The target is sarcosine oxidase subunit gamma from Kiloniella, or possibly one domain of it.

Target sequence: MPDYTLTASTPLDGYSRDFVGVSIHEVNDRAIVSIAVPKHGERELAKLLTSSYQIELPKPGILSVASRDNVVLFNMAQDQYFLVFDYTGNTATSVVRNLLGDTAYLTDQSDSYVWVRISGTNSRCLLERICPLDIHPSVFPVGSVARTVMEHLGTTIIHDAEDSFLLLSARSSAHSFLEAIETSAANTEPVN

Starting minibinder sequence: GKEKIVLTIYVVKSDDPDDDKLVVVVNGIEIKSPDANEPVIVKADGVIIETEWDKDKIKVSPGIQSPRAYDKTITQNPDGSLTLTLTFN

This is the structural model for those sequences.
Amino acid sequence: MPDYTLTASTPLDGYSRDFVGVSIHEVNDRAIVSIAVPKHGERELAKLLTSSYQIELPKPGILSVASRDNVVLFNMAQDQYFLVFDYTGNTATSVVRNLLGDTAYLTDQSDSYVWVRISGTNSRCLLERICPLDIHPSVFPVGSVARTVMEHLGTTIIHDAEDSFLLLSARSSAHSFLEAIETSAANTEPVN
Amino acid sequence: GKEKIVLTIYVVKSDDPDDDKLVVVVNGIEIKSPDANEPVIVKADGVIIETEWDKDKIKVSPGIQSPRAYDKTITQNPDGSLTLTLTFN
Repeated sequence: MPDYTLTASTPLDGYSRDFVGVSIHEVNDRAIVSIAVPKHGERELAKLLTSSYQIELPKPGILSVASRDNVVLFNMAQDQYFLVFDYTGNTATSVVRNLLGDTAYLTDQSDSYVWVRISGTNSRCLLERICPLDIHPSVFPVGSVARTVMEHLGTTIIHDAEDSFLLLSARSSAHSFLEAIETSAANTEPVN
Repeated sequence: GKEKIVLTIYVVKSDDPDDDKLVVVVNGIEIKSPDANEPVIVKADGVIIETEWDKDKIKVSPGIQSPRAYDKTITQNPDGSLTLTLTFN
């Protein structure tokens, strides 16, 4: 018998916790693939996305959304898009390659991040304590995406559903990231 | 066959648990964590594998950045170590 048994886990080991008005949980059933578009390749990419998901290339800060595979697509840098979709397999780029062929350079970044979802009526209140962006519904409605810094940790905030936000940060900072979110969640609860 | 990157991941225990080390073996080369709280980083063929660990829970969380499509397999070995295999298509 071995002296120990080493096991593999997600960086937050399936963390899930409820606070008053907000739930925080680690996401482990989605993938993110970066799509680097060659010069003059956007037209063909748009055509393939329309045929595959009936979505258009998004403008910066705005999601393109499809119900198939719970797809969100966003742009955060010139000629670079990020496709996020339901996926529990091992070869996320193969899924995207089957749809897009050789129109773009694909990089699987699913295992580069810690993935945290916050949900509930207090989810904006939680974010307002730690996020410098204006996330008021009039400026950051459902369908919005942004990069920011939350407690010194680079963060992509994806507002893909009512009162629900998907947060991505560097995998190596997962515990610090969670601690910041937890601390804010505890501080949004009534003292009395 | 298919091209692979194979990592064997194990723990070297010491008399002082604060001195425990995570060790990753790739191509016969041992790479040790710098200290108990730091990941082991392997770079091979454009792939970056950053293995974090929690020594108190005896768990690892391998992060993978790959420009190529791959299948990932994690195998628990009888001696308590893990084997991570990336198979490239």

All structures and binding outcomes described here were predicted by computation, and none was measured in an assay.

## Trial 1: S66G

Incorporating S66G was predicted to reduce affinity sharply. Ser66, in a binder loop, had formed a backbone hydrogen bond with the target's Asp108, but the variant could not be placed reliably on the target. Glycine can make the same backbone bond, so its extra flexibility may have unsettled the loop. The starting design remained the template.

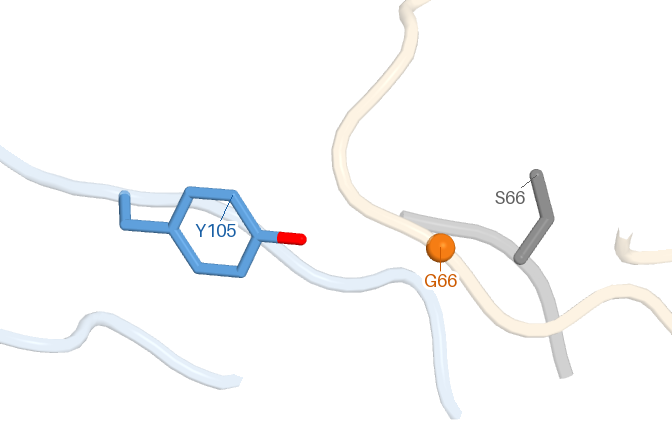
S66G laid onto the earlier pose near target Tyr105, with the old side chain in gray, the new residue in orange and the target in blue. Throughout, dashed lines are the polar contacts of just the one model drawn; the text counts only contacts that most of the models share.

## Trial 2: I9A

I9A was likely a setback. Ile9, on the binder's first strand, had packed against the target's Leu6, which the shorter alanine only grazed. Binder Val11 also lost its backbone hydrogen bond to target Tyr4, although binder Asp20 gained contact with that ring. The reduced hydrophobic packing probably accounted for the decline, and Ile9 was kept.

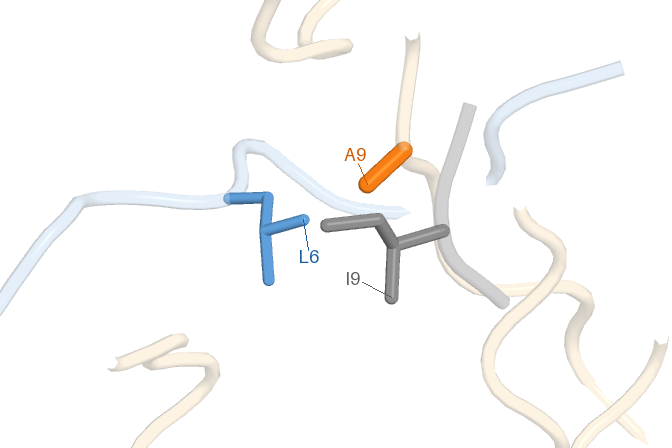
I9A beside target Leu6.

## Trial 3: S66H

Carrying S66H, the modelled complex appeared much less stable than the template's. As with glycine, no dependable binding position emerged in place of the one that bonded this loop to target Asp108. Both a smaller and a larger residue had now fared badly, suggesting that the loop relied on serine's particular size or conformational preferences. Ser66 stayed.

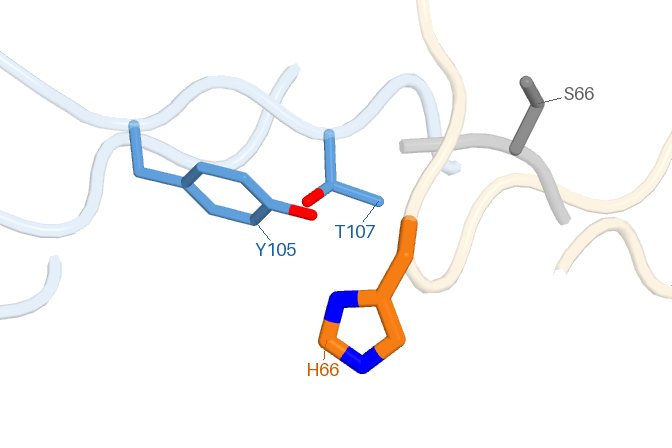
S66H laid onto the earlier pose near target Tyr105 and Thr107.

## Trial 4: A69S

Incorporating A69S was predicted to boost affinity. Ala69, in the same binder loop, had brushed Thr93 and Ser94 of a target helix. Serine made light contact with target Thr93, Arg97, Tyr105 and Leu106, while binder Pro67 gained a backbone hydrogen bond to Tyr105. A small hydroxyl group plausibly suited this largely polar surface and helped seat the loop. The variant became the template.

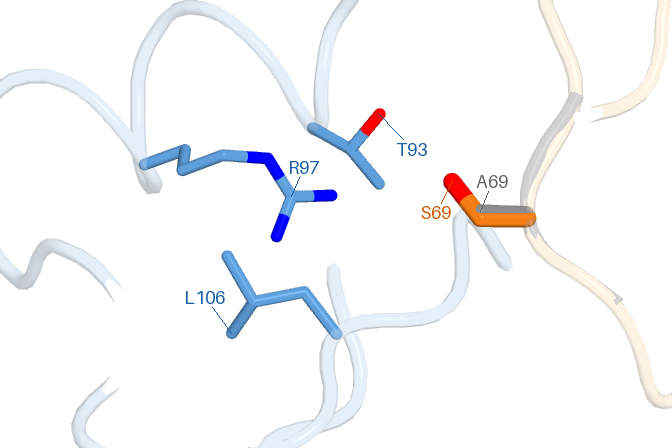
A69S near target Thr93, Arg97 and Leu106, with the old binder laid onto the new pose.

## Trial 5: G80I

G80I was likely a major setback. Gly80, on the binder's eighth strand, had shared a backbone hydrogen bond with target Leu6. Isoleucine packed against target Tyr4 instead, and both that bond and the packing of binder Ile9 on Leu6 disappeared. The branched side chain probably prevented the backbones from approaching closely, a cost its new contact did not repay. Gly80 was retained.

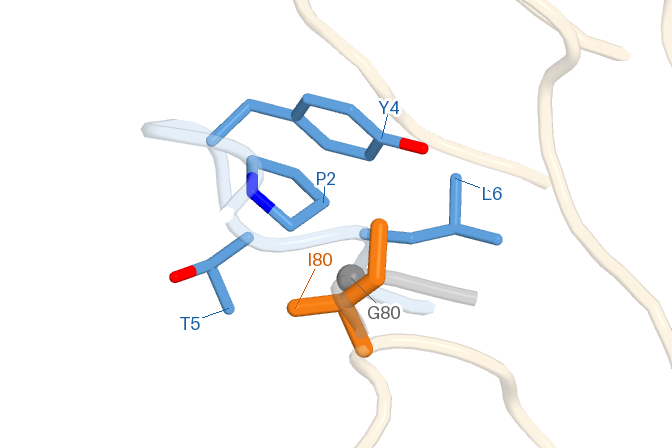
G80I beside target Pro2, Tyr4, Thr5 and Leu6.

## Trial 6: P62F

Carrying P62F, the predicted complex appeared more stable than the template's. On the binder's sixth strand, proline and phenylalanine made the same backbone hydrogen bond to target Arg171. Elsewhere, binder Lys13 gained packing on target Asp3, and binder Asp20 packed against and hydrogen-bonded to target Tyr4. Binder Val11 and Ser61 lost hydrogen bonds to target Tyr4 and Ser9, respectively, and binder Lys57 lost a salt bridge to target Asp13.

These mixed changes offered no clear cause for the gain. The variant, carrying A69S and P62F, became the template.

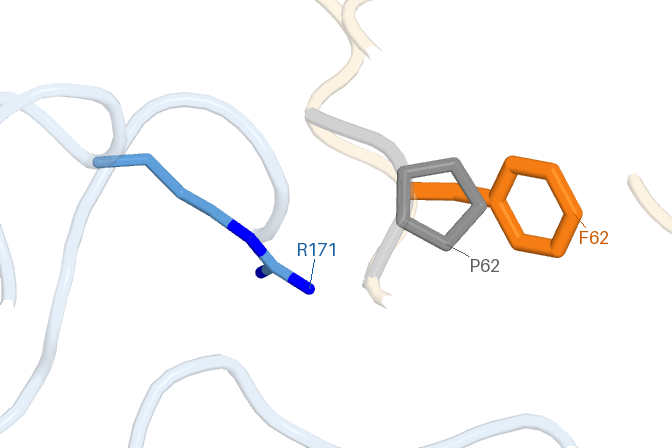
P62F beside target Arg171.

## Trial 7: I58K

Incorporating I58K was predicted to leave affinity about the same. Ile58, on the binder's sixth strand, had packed on target Tyr4 and Leu6 and paired its backbone with Thr5 and Thr7. Lysine kept only the Tyr4 and Thr7 contacts, and binder Asp20 and Trp53 lost their hold on Tyr4.

New contacts may have compensated: binder Val11 packed on Leu6, binder Glu50 packed on target Ser172, and binder Glu52 hydrogen-bonded to target His175. The template kept Ile58.

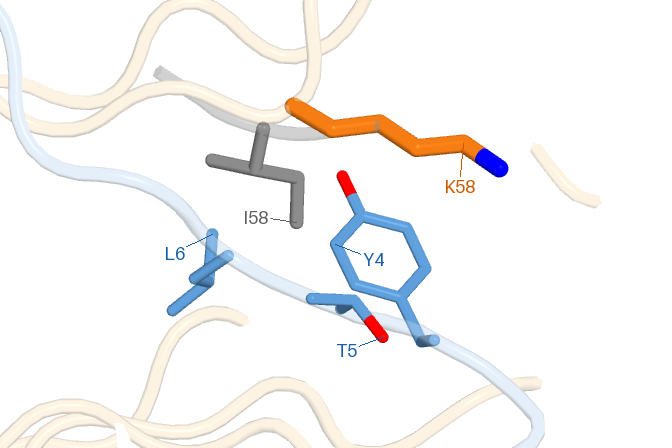
I58K beside target Tyr4, Thr5 and Leu6.

## Trial 8: S69A

The reversion S69A was likely a step backward. In the current template, the binder's Ser69 hydrogen-bonded to target Arg97, whereas alanine merely skimmed target Leu106 and Thr107. Serine had now outperformed alanine with either proline or phenylalanine at position 62, supporting the inference that its hydroxyl suited this site. Ser69 was kept.

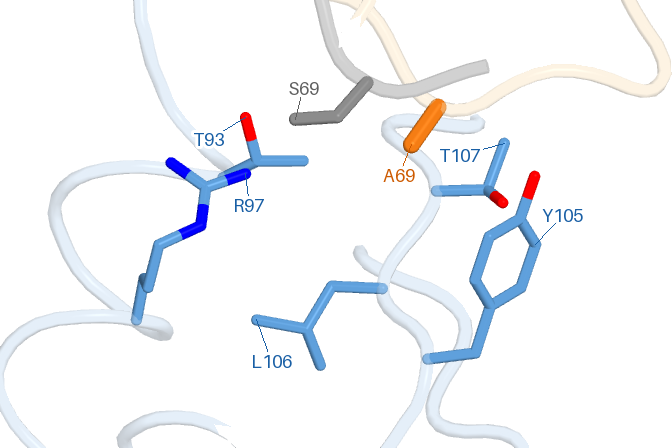
S69A near target Thr93, Arg97, Tyr105, Leu106 and Thr107.

## Trial 9: S81H

Carrying S81H, the modelled complex appeared less stable than the template's. Ser81, on the binder's eighth strand, had only slight contact with target Leu6, and histidine made no persistent contact with the target. Binder Gln76, however, lost its hydrogen bond to the Leu6 backbone. The larger residue may therefore have acted indirectly, by shifting its neighbors. It was not adopted.

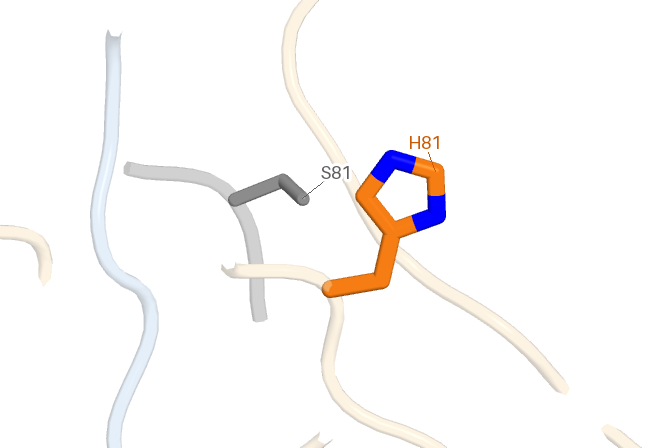
S81H, with no target residue close enough to be drawn.

## Trial 10: D79V

Incorporating D79V was predicted to weaken binding greatly. Asp79, in the binder loop just before Gly80, had lightly touched target Pro2 and Tyr4, and the valine variant had no well-defined placement on the target. Such slight contacts did not explain so large an effect. Aspartate often supports tight turns, which valine tends to disfavor, so the loop's shape may have suffered. Asp79 remained.

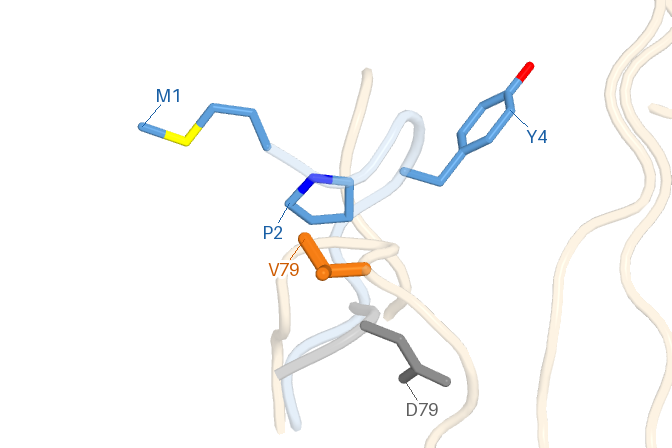
D79V laid onto the earlier pose near target Met1, Pro2 and Tyr4.

## Trial 11: D71E

D71E was likely a setback. Asp71, on the binder's seventh strand, had packed against target Thr91. Glutamate only grazed target Thr93 and Ser94, and the hydrogen bond between binder Ser69 and target Arg97 was lost. Because the charge was unchanged, the extra methylene group was the probable cause, making a poorer fit beside the helix. The template was unchanged.

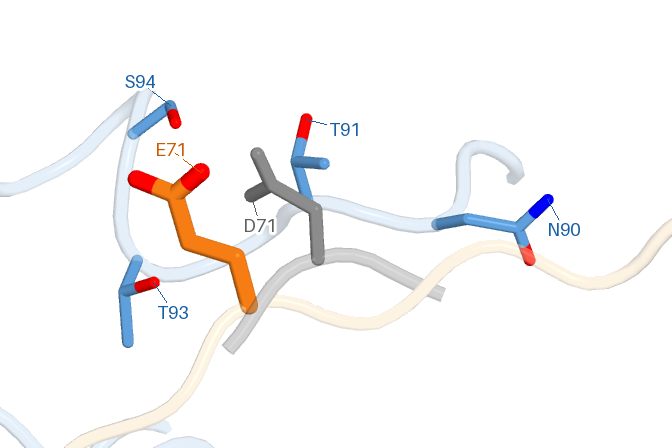
D71E near target Asn90, Thr91, Thr93 and Ser94.

## Trial 12: K13H

Carrying K13H, the predicted complex appeared about as stable as the template's. Lys13, in a binder loop, had packed on target Asp3 without forming a salt bridge, and histidine packed on the neighboring Tyr4 instead. Exchanging one contact for another seemed to matter little here. Lys13 stayed in the template.

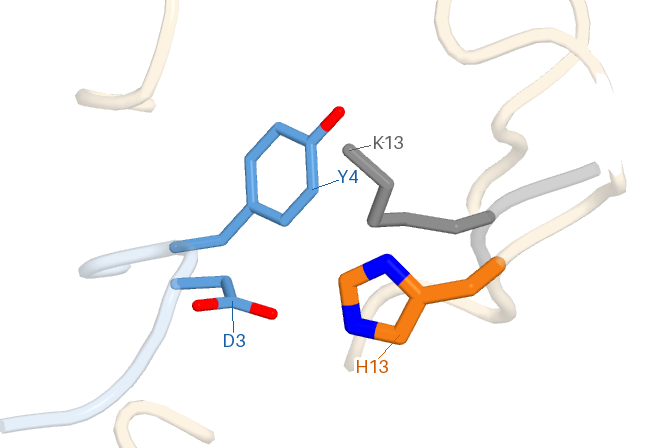
K13H beside target Asp3 and Tyr4.

## Trial 13: V11E

Incorporating V11E was predicted to reduce affinity substantially. Val11, on the binder's first strand, had packed against target Tyr4. Glutamate hardly reached the ring, and binder Asp20 lost both its packing and its hydrogen bond there. A charged carboxylate was probably a poor substitute for a compact nonpolar surface against the aromatic ring, and it may also have repelled Asp20. Val11 was retained.

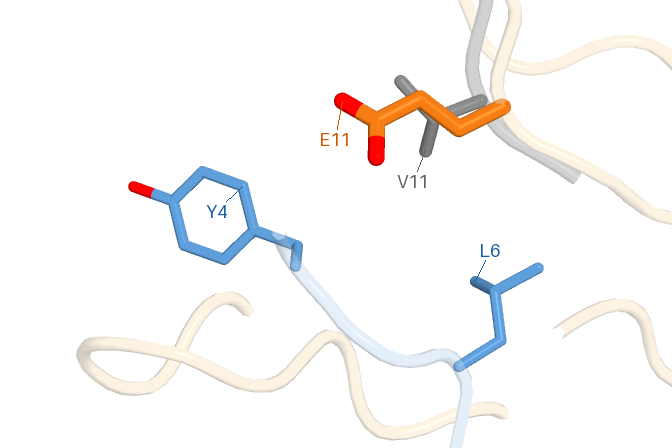
V11E near target Tyr4 and Leu6.

## Trial 14: D20A

D20A was likely a wash. Asp20, in a binder loop, had both packed on target Tyr4 and hydrogen-bonded to it. Alanine preserved the packing without the bond, while binder Trp53 lost its contact with the ring. The bond evidently added little, perhaps because water could satisfy the same polar groups. The template kept Asp20.

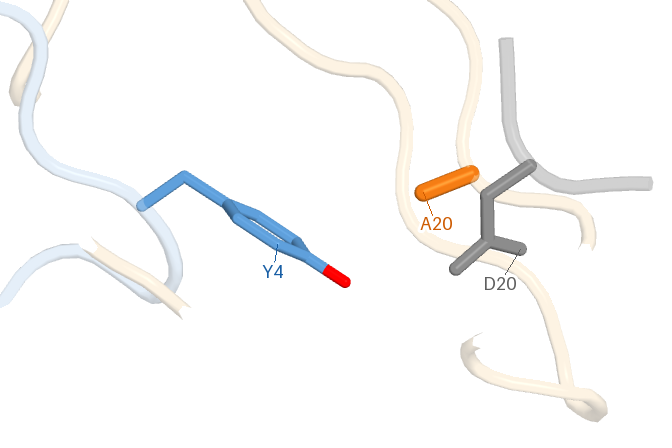
D20A beside target Tyr4.

## Trial 15: F62V

Carrying F62V, the modelled complex appeared far less stable than the template's. Valine preserved the backbone hydrogen bond to target Arg171, and the only loss was the packing of binder Lys59 on target Ser9. Proline, phenylalanine and valine all made the Arg171 bond, so it could not explain their differences. The large ring may have supported the binder's local shape better than either smaller residue. Phe62 was kept.

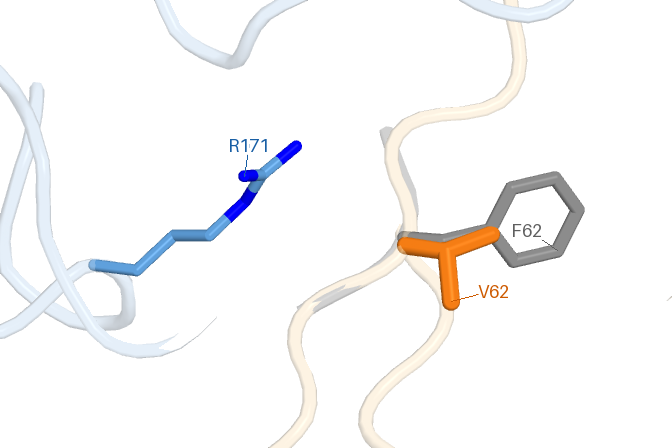
F62V beside target Arg171.

## Trial 16: Y70K

Incorporating Y70K was predicted to lower affinity. Tyr70, on the binder's seventh strand, had packed on target Asp108. Lysine formed a salt bridge with Asp108, hydrogen-bonded to its backbone, and made a backbone hydrogen bond to target Thr93. Binder Val11 also gained packing on target Leu6, and binder Lys57 regained its salt bridge to target Asp13.

However, binder Asp56 and Ile58 lost their backbone pairing with target Thr5, and binder Trp53 no longer packed on target Tyr4. These losses, with the removal of the aromatic ring, may have outweighed the gains. Tyr70 remained.

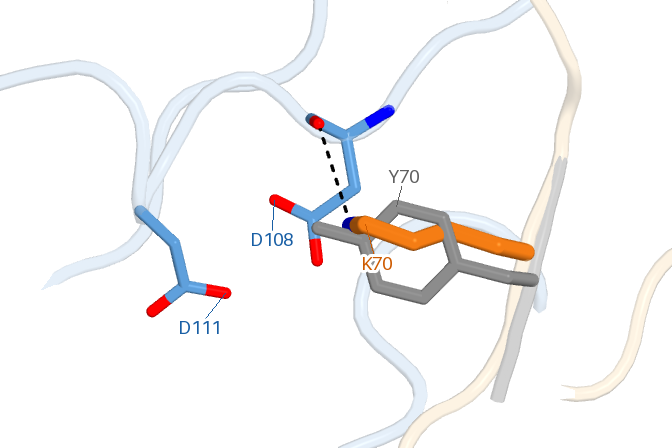
Y70K near target Asp108 and Asp111.

## The final design

The best design carried A69S and P62F and was predicted to bind far better than the starting design, with a confidently modelled interface.

Final sequence: GKEKIVLTIYVVKSDDPDDDKLVVVVNGIEIKSPDANEPVIVKADGVIIETEWDKDKIKVSFGIQSPRSYDKTITQNPDGSLTLTLTFN

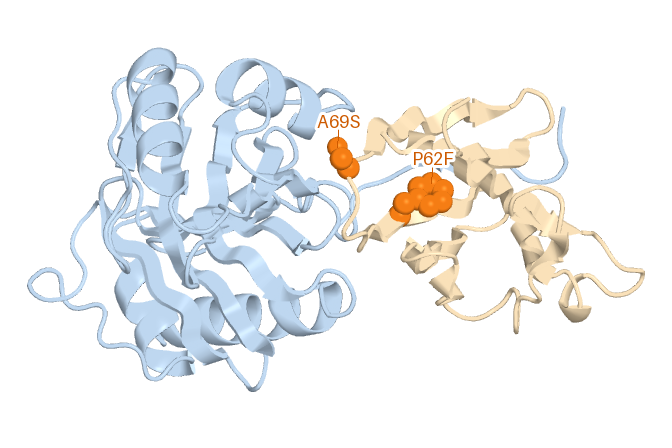
The final complex, with the target in pale blue, the binder in pale orange and the side chains changed by A69S and P62F as orange spheres.

## What the target wants from a binder

The predictions favored a binder that paired its backbone with the target's N-terminal segment from Thr5 to Ser9, through binder Asp56, Ile58, Val60 and Gly80. Nonpolar side chains at binder positions 9 and 11 were preferred against target Leu6 and Tyr4. Glycine at 80 appeared to allow close approach, and its neighbors Asp79 and Ser81 mattered despite making little contact.

Along the rest of the interface, the models favored serine at binder positions 66 and 69, the latter facing target Arg97, with tyrosine at 70 against target Asp108 and a short aspartate at 71 against target Thr91. Phenylalanine was the best residue tried at 62, near target Arg171. Salt bridges from binder Lys59 to target Asp13 and from binder Lys72 to target Asp111 were present in both the starting and final models, but were not tested by mutation. Binder positions 13, 20 and 58 each tolerated the one substitution tried.

The predictions argued against shortening Ile9, placing an acidic residue at 11, adding bulk at 80 or 81, or replacing Ser66, Asp79 or Phe62 with the alternatives tried. They also cautioned against judging a mutation by its new contacts alone, since an added salt bridge or packing contact could come with a weaker predicted complex.